The starting design is a nanobody that sits against strands and loops of a bacterial cupin type-2 domain-containing protein, using all three CDRs and part of its framework.

Target sequence: MKNVFTDIPDNLKDEQVQTLLQTDDFHVERIVSHGHCSPEGFWYDQEENEWVIVLKGSAGLRFGDQDGIFVLNPGDYLHIDRHRKHRVEWTDPGQNTIWLAVHYKDP

Starting nanobody: EVQLVESGGGLVQPGGSLTLSCAASGFTFSIYFFAWYRQAPGKKRELVAFINIDGNTLYMDSVKGRFTISRDNAKNSVYLQMNSLRAEDTAVYYCAAIRTNEPFQSWGQGTLVTVSS

Here is the predicted structure of the unmutated complex.
């Protein structure tokens, strides 16, 4: 039995990404941020669909096709269609932000 | 509702300094995160600096060591101290308020900073 809130290194220099489950059709990953955000000018453009939830902390997510920044707090989730450009604007620099992401192919 | 008024922008020479201020009203200041964004002509608005409730900060790489964000909960104000200014810092600067139970950030009207010799 494992727990998504444990086994987190102190002093994260980089965002930690850990695969929790991998199949041919989808994979599940835990992401831990602590003030990490997308580099200047960087936008994700992913081949797979993504469902993502924030379990702890807080983050701001920006989509290339909108002007607003979505604030995600614990329990907030989003579905990001494949190829929808997005970036992480900020994550709370005062605590860990723990994300759970499911990446999957079109059905 | 959330109201944010930026001030302190102006014309400054390269290497100079400016302090931007953001006066906030219409909400409980101490439970909000704040940020400064900037928008140069022809570019998208970008995050410059961020401060959480406890004073922990985040900066874009190009301003680290030159800019300092701060907050004064007693004065309901957020500040951006800008030192060693460069031409590429020329932009309209916006104050943003972020509440963890709201889906979107709120913006001020902006203040223009021009860095020119």

Numbering is sequential along each chain, with no antibody scheme applied. The binder's Phe33, Phe50, Leu58 and Ile98 gather around target Trp90, while CDR3 runs along the target from Ile69 to Asn73. All structures and outcomes here are computed predictions, and none comes from an experiment. Each round makes substitutions in the incumbent, meaning the best design so far.

## Round 1: positions 33 and 56

Changing phenylalanine 33 to tyrosine and asparagine 56 to arginine is predicted to impair binding severely. In the incumbent, Phe33 of CDR1 rests against target Trp90 and Asp92, and Asn56 of CDR2 against target Pro93 and Gly94. The variant cannot be placed reliably on the target. The added hydroxyl or the long arginine may fit poorly, but their effects cannot be separated, and both are dropped.

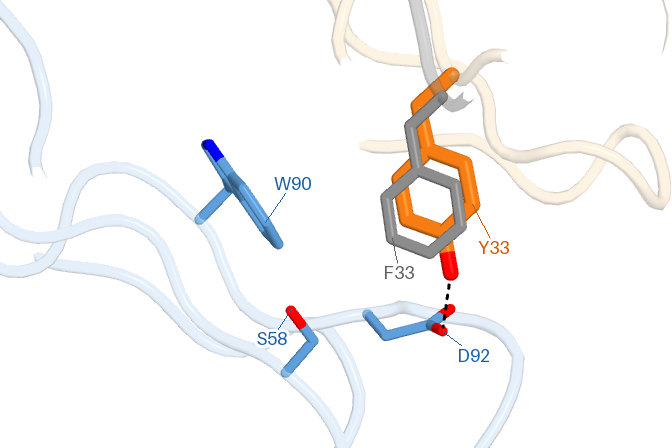
Phenylalanine 33 to tyrosine, with the old side chain gray, the new one orange, and target Ser58, Trp90 and Asp92 blue. Dashes in these pictures mark polar contacts in a single prediction; only those that persist from model to model count as bonds in the text.

## Round 2: positions 50 and 105

With phenylalanine 50 to serine and glutamine 105 to leucine, the nanobody is predicted to bind far worse. Its Phe50 in CDR2 covers target Trp90 and Pro93, while Gln105 in CDR3 touches target Ile69 and hydrogen-bonds to Trp90. No dependable binding mode emerges for the variant, plausibly because the tryptophan loses an aromatic neighbour and a polar partner together. The incumbent stays.

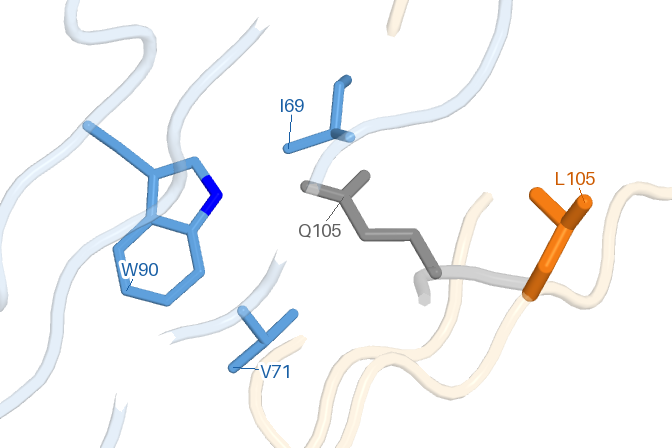
Glutamine 105 to leucine, overlaid on the earlier design's pose, with target Ile69, Val71 and Trp90.

## Round 3: position 101

Asparagine 101 to serine is predicted to be neutral. Either residue at this CDR3 position only grazes target Asn73, so exchanging small polar side chains probably has little to offer. The serine is not kept.

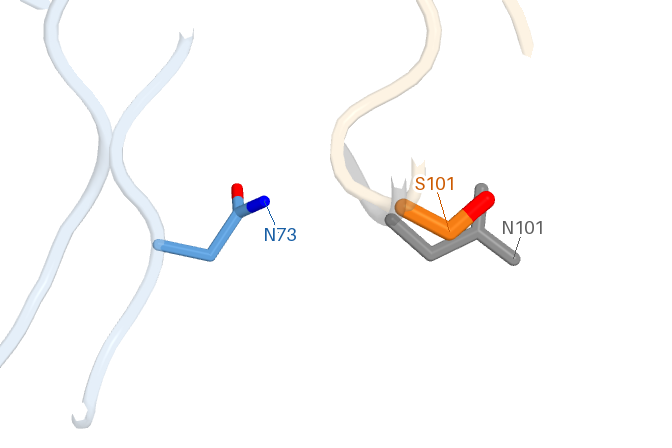
Asparagine 101 to serine, beside target Asn73.

## Round 4: positions 56, 100, 102 and 105

Together, asparagine 56 to alanine, threonine 100 to asparagine, glutamate 102 to tyrosine and glutamine 105 to leucine are predicted to diminish binding. Ala56 keeps the contact with target Pro93 but not Gly94. In CDR3, position 100 loses its backbone hydrogen bond to target Asn73, and position 102 merely brushes target Val71 before and after. Leu105 still meets target Ile69 but lacks the bond to Trp90. The missing hydrogen bonds are reasonable suspects, though neither is isolated. The set is discarded.

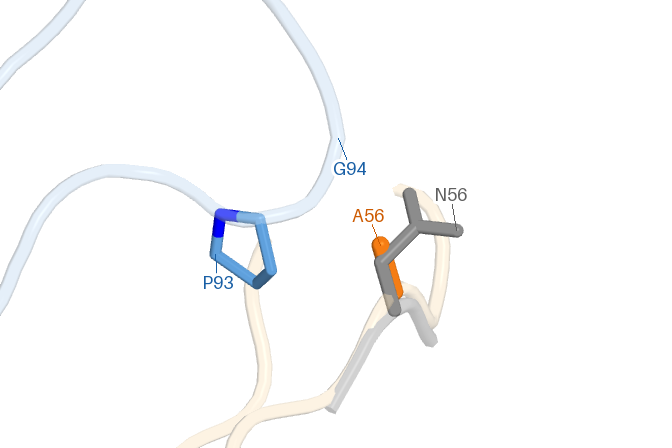
Asparagine 56 to alanine, with target Pro93 and Gly94.

## Round 5: positions 52 and 100

Pairing asparagine 52 to proline with threonine 100 to leucine is predicted to be highly deleterious. In the incumbent, Asn52 of CDR2 hydrogen-bonds to target Asp92, and Thr100 has its backbone bond with target Asn73. The variant's placement is too uncertain to read contacts from. Proline cannot donate a hydrogen bond and restricts the backbone, so it may disrupt CDR2, although leucine could contribute. Neither is retained.

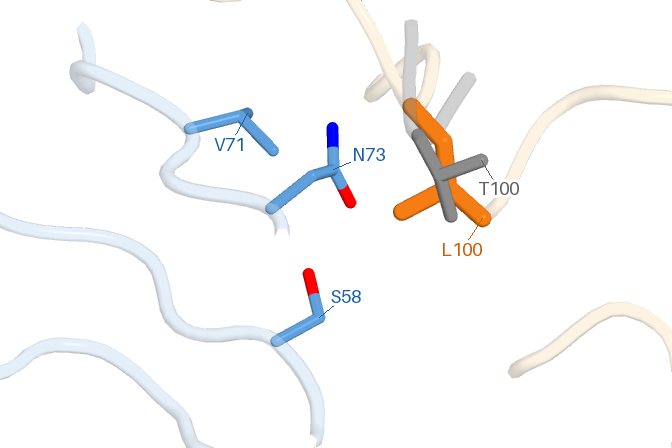
Threonine 100 to leucine, with target Ser58, Val71 and Asn73.

## Round 6: position 105

Glutamine 105 to glutamate is predicted to improve binding. Glu105 preserves the contact with target Ile69 and the hydrogen bond to Trp90, and adds a bond between its own backbone and that of Ile69. Glutamate has nearly the shape of glutamine and is a strong hydrogen-bond acceptor, so it may seat CDR3 more snugly along the target. This variant becomes the incumbent.

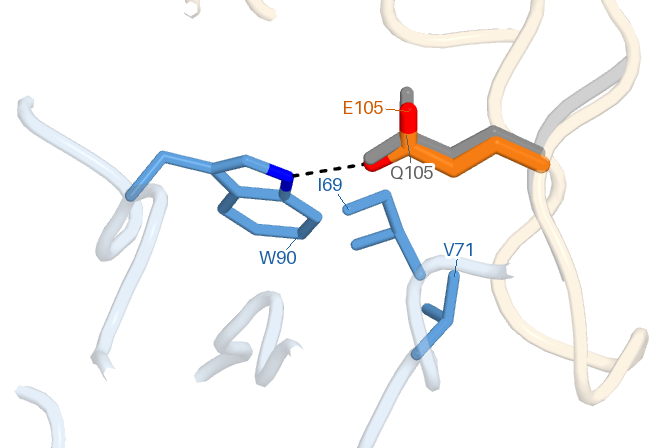
Glutamine 105 to glutamate, with target Ile69, Val71 and Trp90.

## Round 7: positions 32 and 56

The combination of tyrosine 32 to asparagine and asparagine 56 to aspartate is predicted to boost binding. Position 32 in CDR1 has no lasting contact with the target in either form, and Asp56 lies against target Pro93 and Gly94 just as asparagine does. Nearby, binder Leu58 trades target Cys37 for Gly35. These contacts do not explain the gain. Both substitutions carry forward.

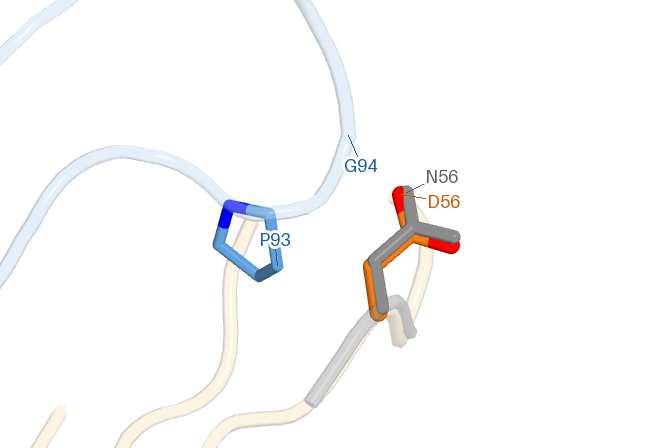
Asparagine 56 to aspartate, with target Pro93 and Gly94.

## Round 8: positions 58 and 105

A variant carrying leucine 58 to phenylalanine and glutamate 105 to valine is predicted to bind much worse. Leu58 in CDR2 nestles against target Gly35, Trp90 and Pro93, whereas Phe58 reaches only Cys37. Val105 loses the hydrogen bonds to target Ile69 and Trp90 and just skims Ile69 and Val71.

Binder Pro103 also loses its backbone pairing with target Val71, and Phe104 leaves target Gly68 and Phe70. This suggests that CDR3 peels away, though either substitution could be responsible. The incumbent is unchanged.

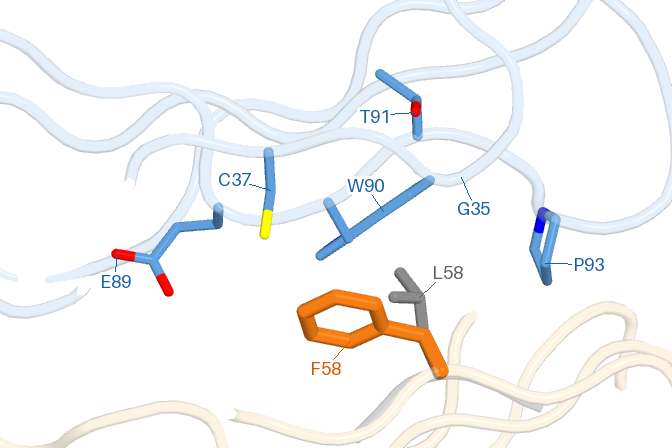
Leucine 58 to phenylalanine, with target Gly35, Cys37, Glu89, Trp90, Thr91 and Pro93.

## Round 9: positions 56, 99, 103 and 104

Aspartate 56 to alanine, arginine 99 to aspartate, proline 103 to lysine and phenylalanine 104 to leucine are jointly predicted to be beneficial. Lys103 gives up proline's backbone bond with target Val71, but lies against that valine and forms a salt bridge with target Asp76. Leu104 lets go of target Gly68 and Phe70, Ala56 retains only target Pro93, and position 99 in CDR3 has no persistent contact either way.

The framework adjusts too: Tyr37 gains a hydrogen bond to target Arg62, and both Tyr37 and Leu47 settle against target Glu89. In exchange, binder Phe33, Tyr37 and Arg45 lose contacts with target Asp92, Ile69 and Arg62, respectively. The salt bridge is an attractive explanation, but this round cannot assign credit. The whole set enters the incumbent.

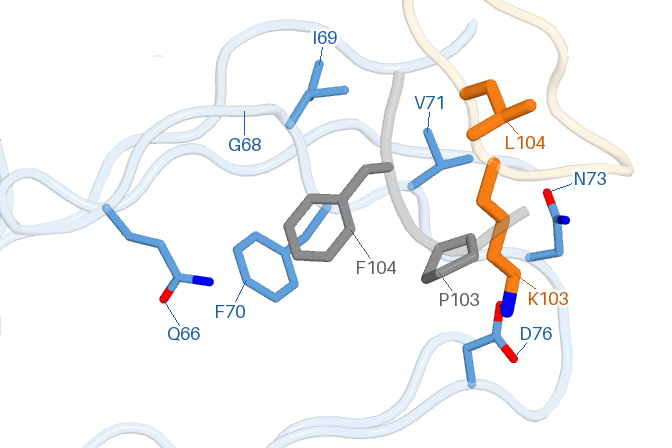
Proline 103 to lysine and phenylalanine 104 to leucine, with target Gln66, Gly68, Ile69, Phe70, Val71, Asn73 and Asp76.

## Round 10: positions 100 and 103

Threonine 100 to phenylalanine plus lysine 103 to tyrosine is predicted to diminish binding sharply. Phe100 touches target Asn73 but lacks threonine's backbone bond to it and its contact with Val71. Tyr103 also leaves target Val71, and leans on Asp76 without a charge to pair with it. Aromatic contact seems a poor replacement for these polar interactions, and the pair is rejected.

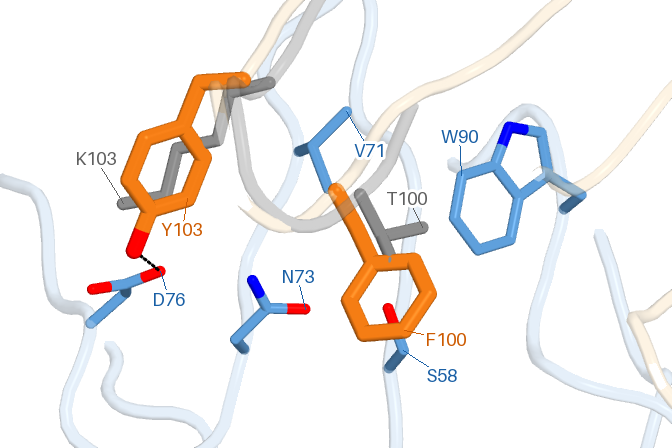
Threonine 100 to phenylalanine and lysine 103 to tyrosine, with target Ser58, Val71, Asn73, Asp76 and Trp90.

## Round 11: positions 58 and 103

After leucine 58 to methionine and lysine 103 to serine, the design is predicted to bind far worse. Met58 keeps leucine's contacts with target Cys37, Trp90 and Pro93 and adds Gly35. Ser103 loses the salt bridge to target Asp76 and hardly reaches Val71, while binder Tyr37 slips off target Glu89. Losing lysine looks the likelier cause, although methionine is not tested alone. Neither substitution is adopted.

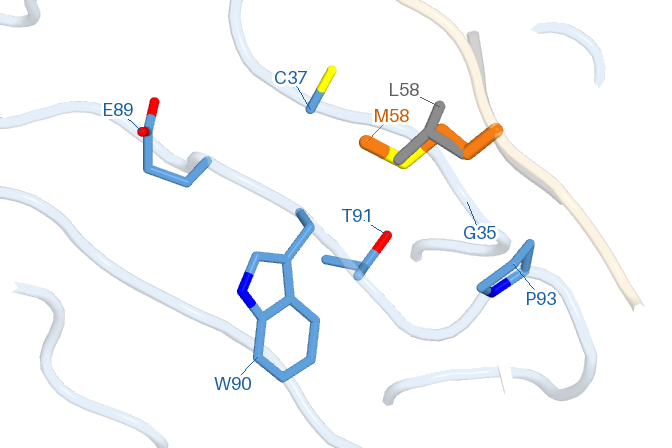
Leucine 58 to methionine, with target Gly35, Cys37, Glu89, Trp90, Thr91 and Pro93.

## Round 12: position 54

Aspartate 54 to glutamate is predicted to leave binding essentially unchanged. Neither residue at this CDR2 position engages the target consistently, and the charge is conserved, so the extra methylene presumably matters little. Asp54 stays.

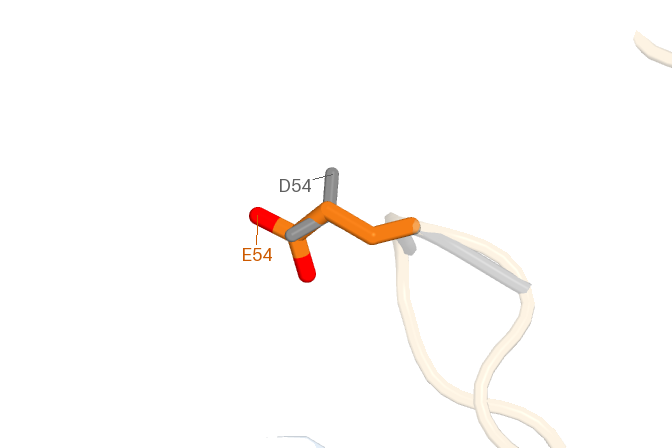
Aspartate 54 to glutamate, with no target residue close enough to draw.

## Round 13: positions 33 and 100

Combining phenylalanine 33 to proline with threonine 100 to isoleucine is predicted to be strongly deleterious. Pro33 loses the contact with target Trp90, and Ile100 keeps the backbone bond to target Asn73 but leaves Val71. Binder Tyr37 and Leu47 lose contacts at target Arg62 and Glu89. New contacts from binder Ile98 and Lys103 to target Val71, and from Arg45 to target Arg62, apparently do not compensate. Removing the ring beside Trp90 is a plausible cause, though not an isolated one. The incumbent stands.

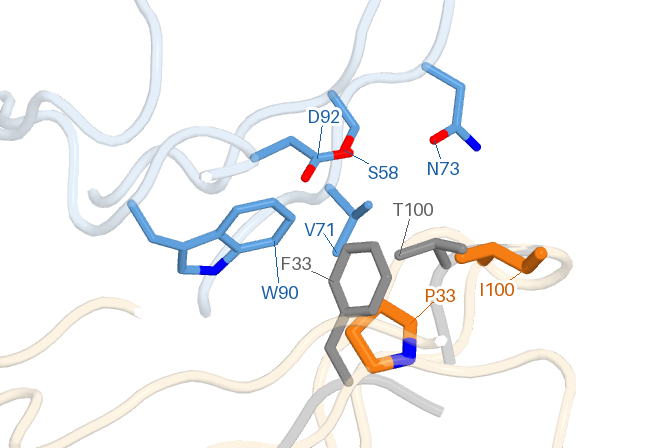
Threonine 100 to isoleucine and phenylalanine 33 to proline, with target Ser58, Val71, Asn73, Trp90 and Asp92.

## Round 14: position 50

Phenylalanine 50 to glycine is predicted to impair binding greatly. Without a side chain, this position no longer covers target Trp90 and Pro93. Binder Phe33 picks up Pro93 and binder Thr100 picks up Trp90, while Tyr37 switches its hydrogen bond from target Arg62 to Glu89 and Leu47 disengages. This single substitution shows that Phe50 matters in the model, probably by filling the hydrophobic centre of the interface. The phenylalanine remains.

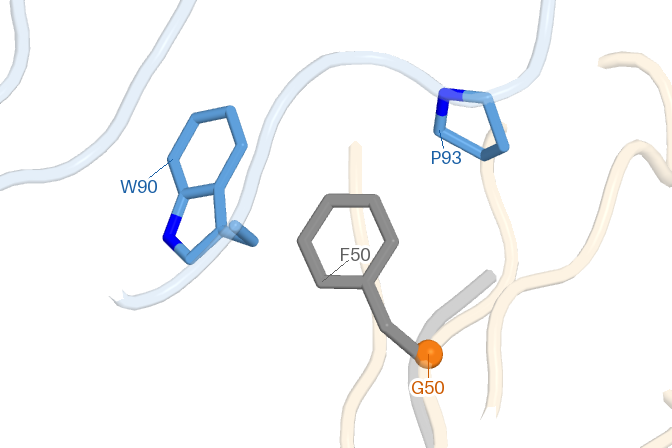
Phenylalanine 50 to glycine, with target Trp90 and Pro93.

## Round 15: position 100

With threonine 100 to methionine, the nanobody is predicted to bind about as well as before. Met100 keeps the contact with target Val71 and the backbone bond to Asn73, and also reaches Trp90 without evident benefit. A longer, flexible side chain therefore seems tolerated, which cautions against blaming size at this position for earlier losses. The incumbent keeps Thr100.

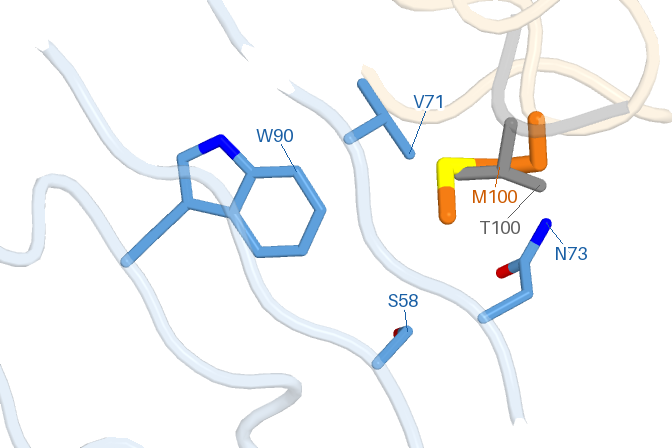
Threonine 100 to methionine, with target Ser58, Val71, Asn73 and Trp90.

## Round 16: position 52

Asparagine 52 to serine is predicted to diminish binding. The hydrogen bond to target Asp92 disappears, leaving only glancing contact with Asp92 and Pro93, although binder Phe33 now touches Asp92. Serine can donate a hydrogen bond but is probably too short to make this one. Asn52 is retained.

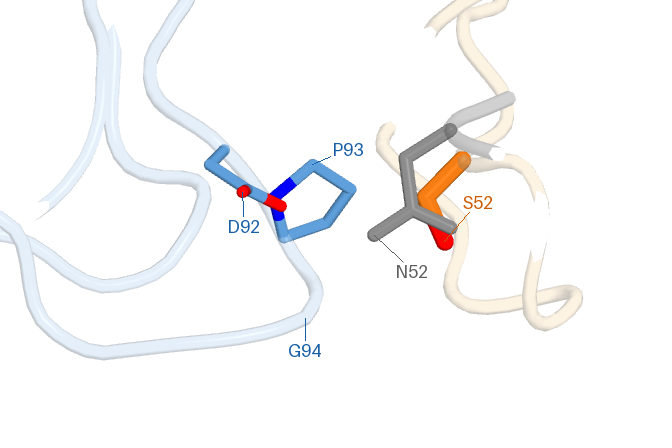
Asparagine 52 to serine, with target Asp92, Pro93 and Gly94.

## The resulting design and what the target favors

The best design overall comes from round 9 and is predicted to bind far better than the start. It carries tyrosine 32 to asparagine, asparagine 56 to alanine, arginine 99 to aspartate, proline 103 to lysine, phenylalanine 104 to leucine and glutamine 105 to glutamate. Its interface is modelled with confidence.

Final nanobody: EVQLVESGGGLVQPGGSLTLSCAASGFTFSINFFAWYRQAPGKKRELVAFINIDGATLYMDSVKGRFTISRDNAKNSVYLQMNSLRAEDTAVYYCAAIDTNEKLESWGQGTLVTVSS

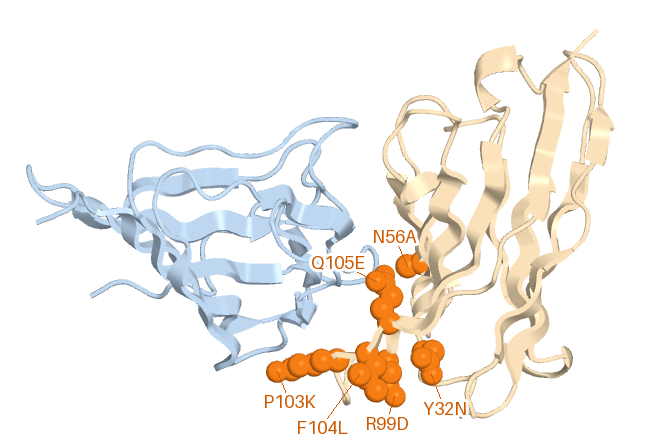
The whole final complex, with the target pale blue, the binder pale orange, and side chains that differ from the start as orange spheres.

The predictions favor a hydrophobic cluster around target Trp90 and Pro93, supplied by binder Phe33, Phe50 and Leu58. The evidence is cleanest for Phe50, since the others change only alongside further substitutions. Beside that cluster, binder position 52 favors a hydrogen-bond donor long enough to reach target Asp92, and framework Tyr37 and Leu47 add support around target Arg62 and Glu89.

In CDR3, the predictions favor complementary charges. In the final model, Lys103 pairs with target Asp76 while lying against Val71, and Glu105 pairs with target Arg62 while lying against Ile69. Binder position 100 accepts threonine or methionine, both of which preserve contact with target Val71 and the backbone bond to Asn73. Conservative substitutions at binder positions 54 and 101 make little difference.

The clearest things to avoid in the binder are stripping the ring from position 50 and shortening Asn52. With less certainty, because they occur in combinations, the predictions also disfavor proline at 33 or 52, aromatic rings at 58 or 100, leucine or valine at 105, and trading Lys103 for serine or tyrosine.